# Mutating a nanobody against a Chitinophaga AraC family regulator

The target, an AraC family transcriptional regulator from Chitinophaga, possibly one domain of it: MKIIKHTFEAAIPTVYVEAASFPEGIRPAFDELCGGLKMQGRTLYGVTERMNGKWVYRACATDLGDNPQLPRYNIPAGKYLAYVLPDWEKHMPMIGQYFEWLLEHPDAKADTIALEYYKTMDEVWLMVQHK

The starting nanobody: QVQLQESGGGLVQAGGSLRLSCAASGRTYYVSAMGWFRQAPGKEREFVATIKLARGTTYYTDSVKGRFTISRDNAKNTVYLQMNSLKPDDTAVYYCAAFNFLRPNRRDPNEVDYWGQGTQVTVSS

Co-folded model of the target and the binder:
Amino acid sequence: MKIIKHTFEAAIPTVYVEAASFPEGIRPAFDELCGGLKMQGRTLYGVTERMNGKWVYRACATDLGDNPQLPRYNIPAGKYLAYVLPDWEKHMPMIGQYFEWLLEHPDAKADTIALEYYKTMDEVWLMVQHK
Amino acid sequence: QVQLQESGGGLVQAGGSLRLSCAASGRTYYVSAMGWFRQAPGKEREFVATIKLARGTTYYTDSVKGRFTISRDNAKNTVYLQMNSLKPDDTAVYYCAAFNFLRPNRRDPNEVDYWGQGTQVTVSS
Repeated sequence: MKIIKHTFEAAIPTVYVEAASFPEGIRPAFDELCGGLKMQGRTLYGVTERMNGKWVYRACATDLGDNPQLPRYNIPAGKYLAYVLPDWEKHMPMIGQYFEWLLEHPDAKADTIALEYYKTMDEVWLMVQHK
Repeated sequence: QVQLQESGGGLVQAGGSLRLSCAASGRTYYVSAMGWFRQAPGKEREFVATIKLARGTTYYTDSVKGRFTISRDNAKNTVYLQMNSLKPDDTAVYYCAAFNFLRPNRRDPNEVDYWGQGTQVTVSS
């Protein structure tokens, strides 16, 4: 299993729907997000944070400036550690274990977000921030 | 939803051994660690052992170190607690616990995301 490094040169502006629960609310959040947007030209992301002892999950899509009346979240710029999954649907049951593996990396930032970057229809990058 | 099913509890004489099993099913997508807590009569539920599922890293409360071993079989979504040299003080209901990722305090029962129903372990003198 190979971890790579990847840099976002600028913050990635997104619009999002917050999941009502973790993890059961994630699919409905993406359904709501995608049902309200024209998806051409957008990339999907999942962002998990632990805030005040709770998981917060944002189902995110690229902000194209068309103001869909959704809240905004900027994915932080900078260096990330990434684990690339080329057949991500087959790997879905293991996502928590892959993130735990990334978080155990000595260069992982202590208060990192956990980022699902849906790079293509088949490929997801699981990413945590580098120190 | 995640369901945790324990098995392997029972009655055993002091010095004896038991092996507990816990099978996880359902939407385990973000589960990254599993473990065991126990609750003796009149006491609060306390941490016993955890294992990180990806690398198998283990943690134990001091009173069970050297006697209990936690292990996992990821293909079966199952964790085990091998309990050797059992003492009457180990008598408790043992609960399987599962944790979603993002470095929660896995010794704190308030940080557990999913609980099993519990299995009784009774160690007679």

All structures and outcomes here are computed predictions, plausible but untested by experiment. Residues are numbered sequentially along each chain, without an antibody numbering scheme, and mutations are always in the binder.

The site combines a helical stretch of the target, including G96, Q97, F99, E100 and E104, with strand residues T48, R50 and W55 and a loop bearing F22 and P23. The binder's CDR1 lies against that loop and the helix, CDR2 meets the helix's glutamates with positive side chains, and CDR3 spans helix and strands. Each candidate is made from and compared with the reference, the best design so far.

## Y29V, R55K and N100E

Binder Y29 rests on target M92 and P93 and forms backbone hydrogen bonds with I95 and G96. Binder R55 touches target W101 and pairs with E104, while binder N100 lies against target F22 and W55. What happens when all three change?

Result: The candidate is a far poorer predicted binder, with no reliable pose. Placing a charge beside two aromatic rings may be costly, but N100E cannot be separated from the other mutations.

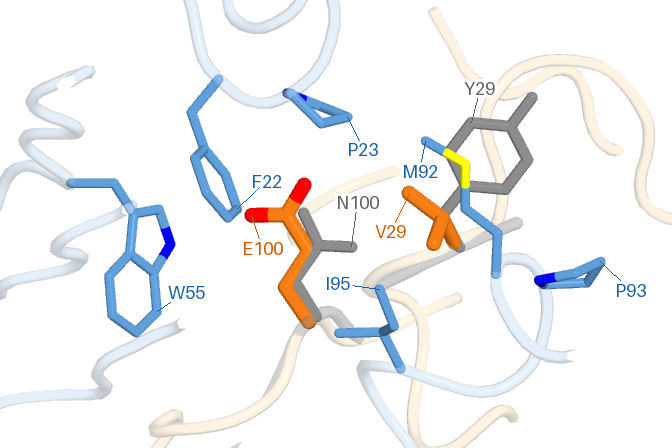
Y29V and N100E near target F22, W55, M92 and P93, with old side chains gray, new ones orange and target residues blue. Here and below, any dashes link polar atoms that lie close in one sampled model; the description keeps to bonds found in a majority of the models.

## E111D

In CDR3, binder E111 forms a salt bridge with target R50. Does a shorter acid serve as well?

Result: Predicted binding is about the same, and the reference stays. D111 only grazes the arginine, which suggests that this salt bridge contributes little here.

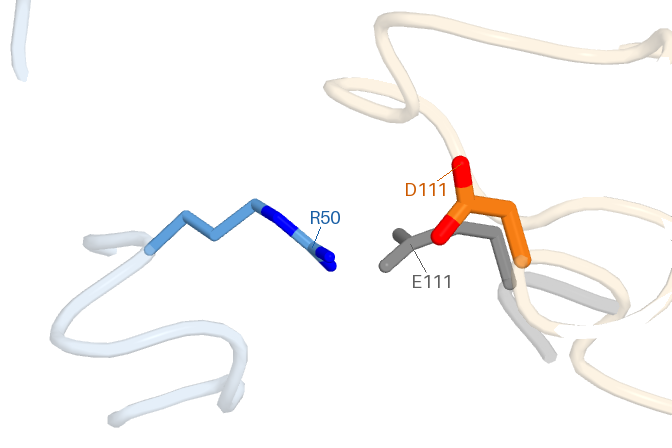
E111D beside target R50.

## Y30H, N100L and R106W

Binder Y30, in CDR1, nestles among target F22, P23, I26 and I95 and hydrogen-bonds to E116. In CDR3, N100 touches target F22 and W55, and R106 pairs with target E100. How do the replacements fare?

Result: Together they make a much poorer predicted binder that cannot be confidently placed. Histidine lacks tyrosine's reach and tryptophan lacks arginine's charge, so several interactions may fail at once.

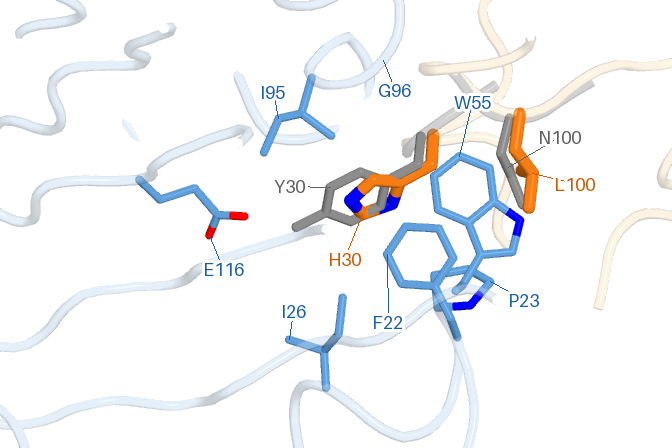
Y30H and N100L with target F22, I26, W55, I95 and E116.

## T28D, Y30K, L53K and P104S

Binder T28 and P104 only brush target P93 and R50, respectively. Binder Y30 occupies its largely nonpolar patch, and L53 in CDR2 leans on target Q97. What follows from three new charges and one less proline?

Result: This is a far poorer predicted binder, and its pose is uncertain. Lysine plausibly suits the tyrosine's surroundings badly, though any of the four mutations could contribute.

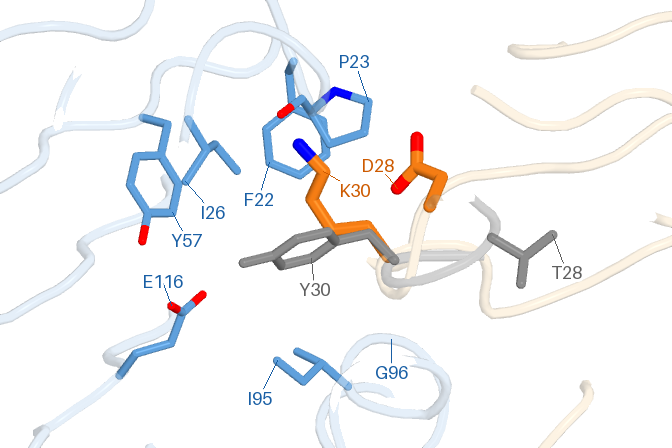
Y30K and T28D, laid onto the earlier design's pose, near target F22, P23, I26, I95 and E116.

## N100E, F101Q and R103M

Next to binder N100, F101 contacts target T48, G96, F99 and A114, and its backbone hydrogen-bonds to target W55. Binder R103 has no steady partner. How does the design respond to rewriting this part of CDR3?

Result: It becomes a much poorer predicted binder, without a trustworthy pose. A likely reason is that glutamate and glutamine are too polar for the surface these positions cover.

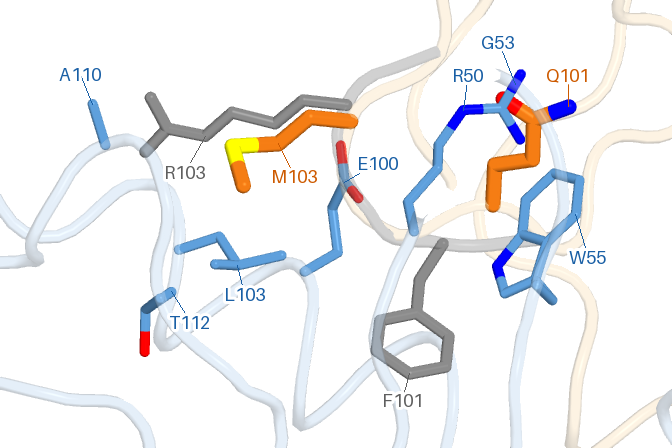
F101Q and R103M, laid onto the earlier design's pose, near target R50, W55, E100 and L103.

## R27P

Binder R27, in CDR1, makes no lasting contact with the target. Does proline there make a difference?

Result: The candidate is a better predicted binder and becomes the reference. P27 settles against target P23 and E24. Elsewhere, the backbone of binder A54 gains a hydrogen bond to target Q97, and binder D113 gains a salt bridge with target R50. Proline offers a compact nonpolar surface and restricts the backbone, so it may also steady CDR1.

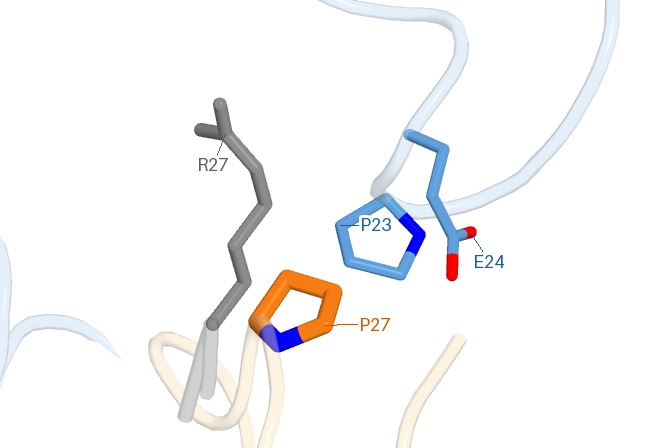
R27P beside target P23 and E24.

## S32R, R55Y and N100H

Binder S32, in CDR1, touches and hydrogen-bonds to target E100. Binder R55 meets target W101 and E104, and binder N100 meets target F22 and W55. What comes of introducing an arginine and two rings?

Result: A far poorer predicted binder emerges, with no dependable pose. Arginine could complement the target glutamate but may lack room, and tyrosine cannot preserve the salt bridge to target E104.

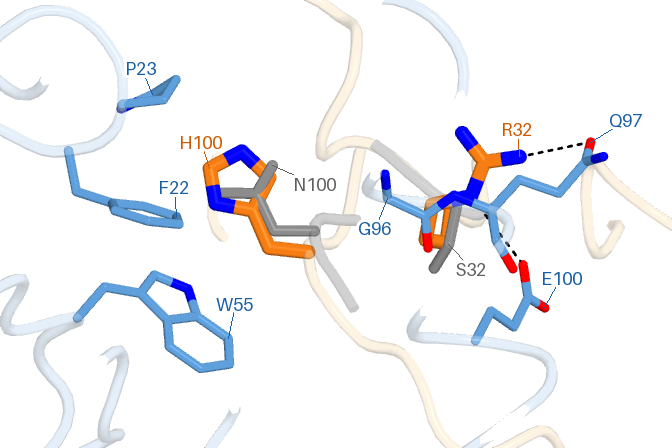
S32R and N100H near target F22, W55, Q97 and E100.

## S32G, R55S, N100E and Y114I

The same three binder positions, facing target E100, E104 and W55 respectively, now change along with CDR3's Y114, which skims target F22 and P23. How does this combination compare?

Result: It is a much poorer predicted binder than the reference, and its placement is unresolved. Removing partners of two target glutamates while adding an acid probably worsens the charge match, although no mutation is isolated.

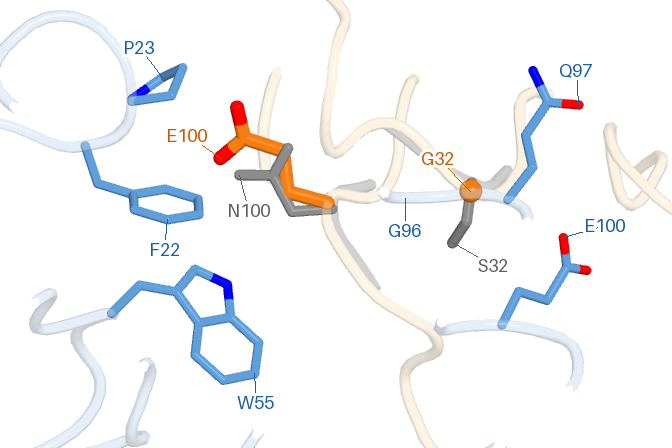
N100E and S32G near target F22, W55, G96 and E100.

## S32M

Binder S32 offers its small hydroxyl to target E100. What does methionine do as the only mutation?

Result: This one change gives a far poorer predicted binder. M32 still touches target E100 but loses the hydrogen bond. Binder Y29 and K52 gain packing with target P93 and E100, respectively, while binder F101 loses target G96. A long nonpolar chain may fit badly beside the acid and shift how the binder sits on the helix.

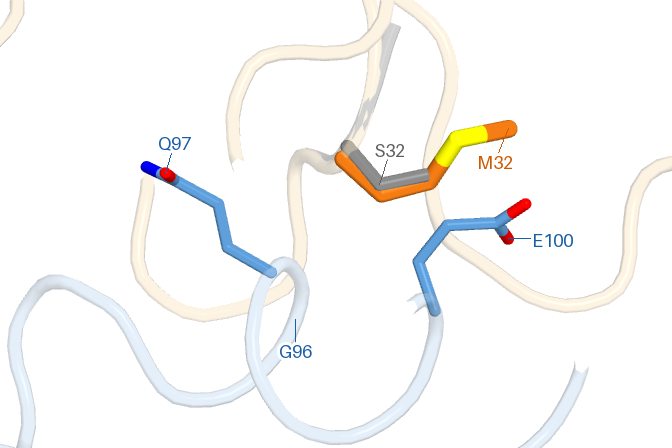
S32M with target G96, Q97 and E100.

## Y29F, F101I and R106A

Binder Y29 touches target M92 and bonds to the backbone of I95 and G96. Binder F101 covers target T48, G96, F99 and A114, and binder R106 pairs with target E100. What is the effect of trimming all three?

Result: The trimmed design is a better predicted binder, and all three mutations carry forward. F29 rests on target P93 and keeps the G96 backbone bond, I101 touches target G96 and F99, and A106 has no steady contact. Binder L102 now reaches target T48 and A114, and binder K52 lies against target E100.

Three further polar links disappear: binder S32 to target E100, binder K52 to target E104, and binder A54 to target Q97. Repacking around L102 may compensate, but the contacts do not clearly explain the gain.

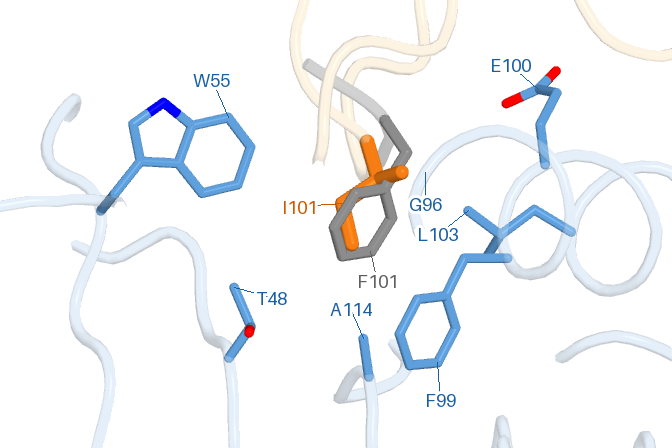
F101I among target T48, W55, G96, F99 and A114.

## F29L, S32P, L53Y and I101W

Binder F29 contacts target P93 and G96, and binder S32 and L53 touch target E100 and Q97, respectively. Binder I101 sits on target G96 and F99. How do these changes across all three CDRs play out?

Result: They yield a far poorer predicted binder with no credible pose. Proline might distort CDR1 here, or tryptophan might crowd the site, but the cause remains open.

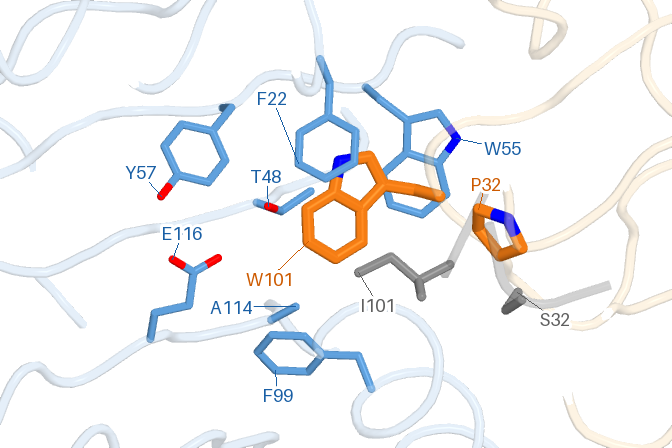
I101W and S32P, with target T48, W55, Y57, F99 and A114.

## I101F

Binder I101 contacts target G96 and F99, while its neighbor L102 covers target T48 and A114. What if phenylalanine alone returns?

Result: The reversion is a poorer predicted binder, so the reference keeps isoleucine. F101 touches target T48, F99 and A114 but not G96. Binder L102 loses target A114, and binder F29 gains target M92. In this background the ring seems to fit less well despite its wider reach.

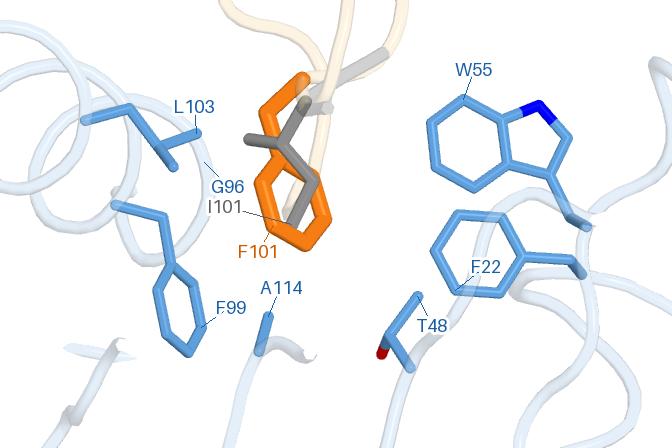
I101F among target T48, G96, F99 and A114.

## E111D alongside P27, F29, I101 and A106

Binder E111 still pairs with target R50. Does shortening it matter in the current reference?

Result: The candidate is neither a better nor a poorer predicted binder to any clear degree, and is not kept. D111 loses steady contact, but binder D113 picks up a salt bridge with target R50, perhaps offsetting the loss.

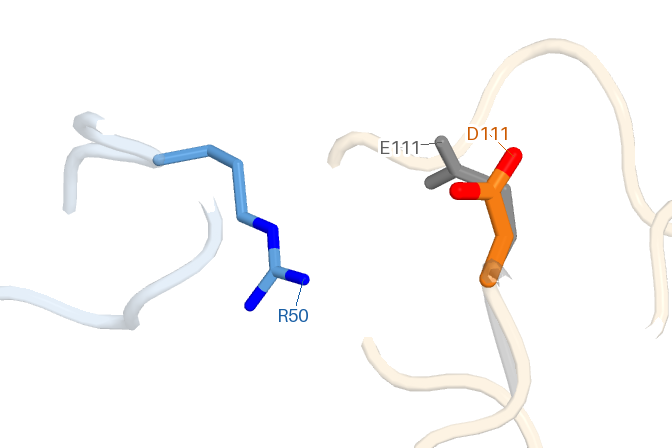
E111D and target R50.

## F29D, I101F, A106Y and E111D

Binder F29 meets target P93 and G96, binder I101 meets target G96 and F99, and binder E111 pairs with target R50. Binder A106 has no regular partner. What do these four mutations do together?

Result: They produce a better predicted binder, which becomes the reference. D29 lies against target M92 and P93, with backbone bonds to I95 and G96. F101 contacts target T48, W55, G96, F99 and A114. Y106 hydrogen-bonds to target E100, and D111 holds target R50 through both a salt bridge and a backbone hydrogen bond.

Binder K52 also regains its bridge to target E104, and binder R103 leaves the like-charged target R50 to pack against target L103 and bond to its backbone. Relief of that repulsion may help. Alone, I101F is unfavorable and E111D neutral, so the gain probably involves F29D, A106Y or the combination.

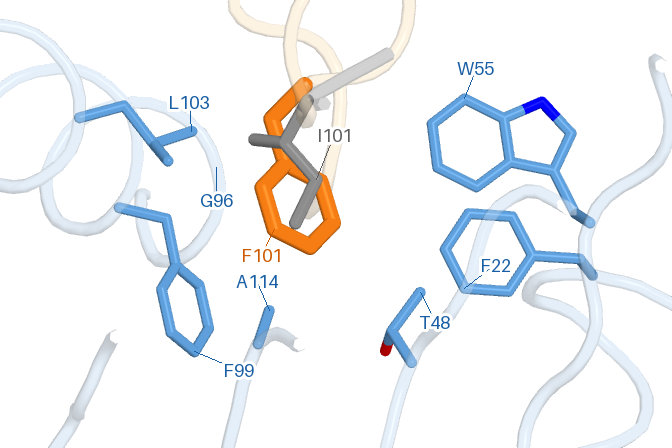
I101F with target T48, W55, G96, F99 and A114.

## V31H, R103Y and D113Y

Binder V31 lightly touches target G96 and Q97. Binder R103 hydrogen-bonds to the backbone of target L103, K109 and A110, while binder D113 touches and hydrogen-bonds to target W55. How do three aromatic replacements fare?

Result: The candidate is a far poorer predicted binder, with no reliable pose, and the reference stands. Tyrosine cannot match arginine's fan of hydrogen bond donors, which may matter, as may added bulk at the other two positions.

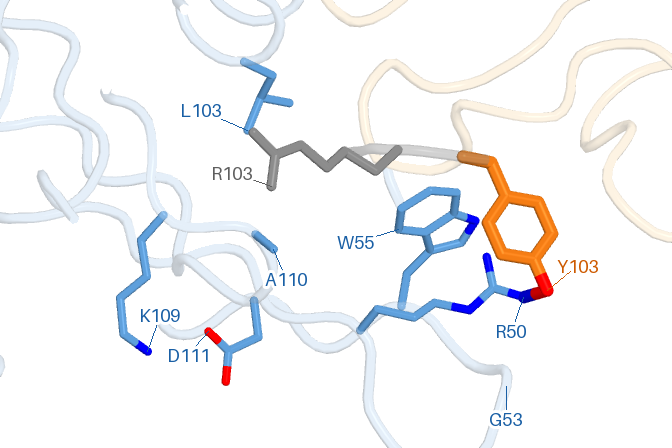
R103Y near target R50, W55, L103, K109 and A110.

## The resulting design

The best design overall comes from the F29D, I101F, A106Y and E111D candidate: QVQLQESGGGLVQAGGSLRLSCAASGPTDYVSAMGWFRQAPGKEREFVATIKLARGTTYYTDSVKGRFTISRDNAKNTVYLQMNSLKPDDTAVYYCAAFNFLRPNYRDPNDVDYWGQGTQVTVSS

It differs from the start by R27P, Y29D, R106Y and E111D. It is a far better predicted binder, with a confidently modelled interface.

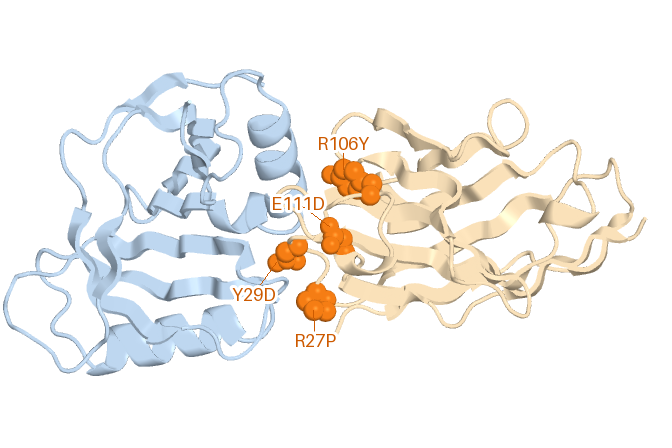
The whole final complex, with the target pale blue, the binder pale orange and side chains that differ from the start as orange spheres.

## What this target wants from a binder

In CDR1, the predictions favor proline at 27 against target P23 and E24, the one gain traced to a single mutation. They also favor keeping Y30, whose ring meets a nonpolar patch while its hydroxyl reaches target E116, and serine at 32. Binder position 29 bonds through its backbone and accommodates tyrosine, phenylalanine or aspartate in suitable backgrounds.

In CDR2, the favored designs keep positive K52 and R55 opposite target E100 and E104. In CDR3, they keep N100 against target F22 and W55, followed by two hydrophobic residues: phenylalanine or isoleucine at 101, depending on the other mutations, and leucine at 102. Around these, the best design uses binder R103 to bond to target backbone, and binder Y106, D111 and D113 to engage target E100, R50 and W55, respectively.

The clearest substitution to avoid is methionine at binder position 32. The predictions also disfavor every candidate that replaces binder Y30, R55, N100 or R103, or puts glutamine or tryptophan at 101, though those mutations always come with others and their individual costs are unknown.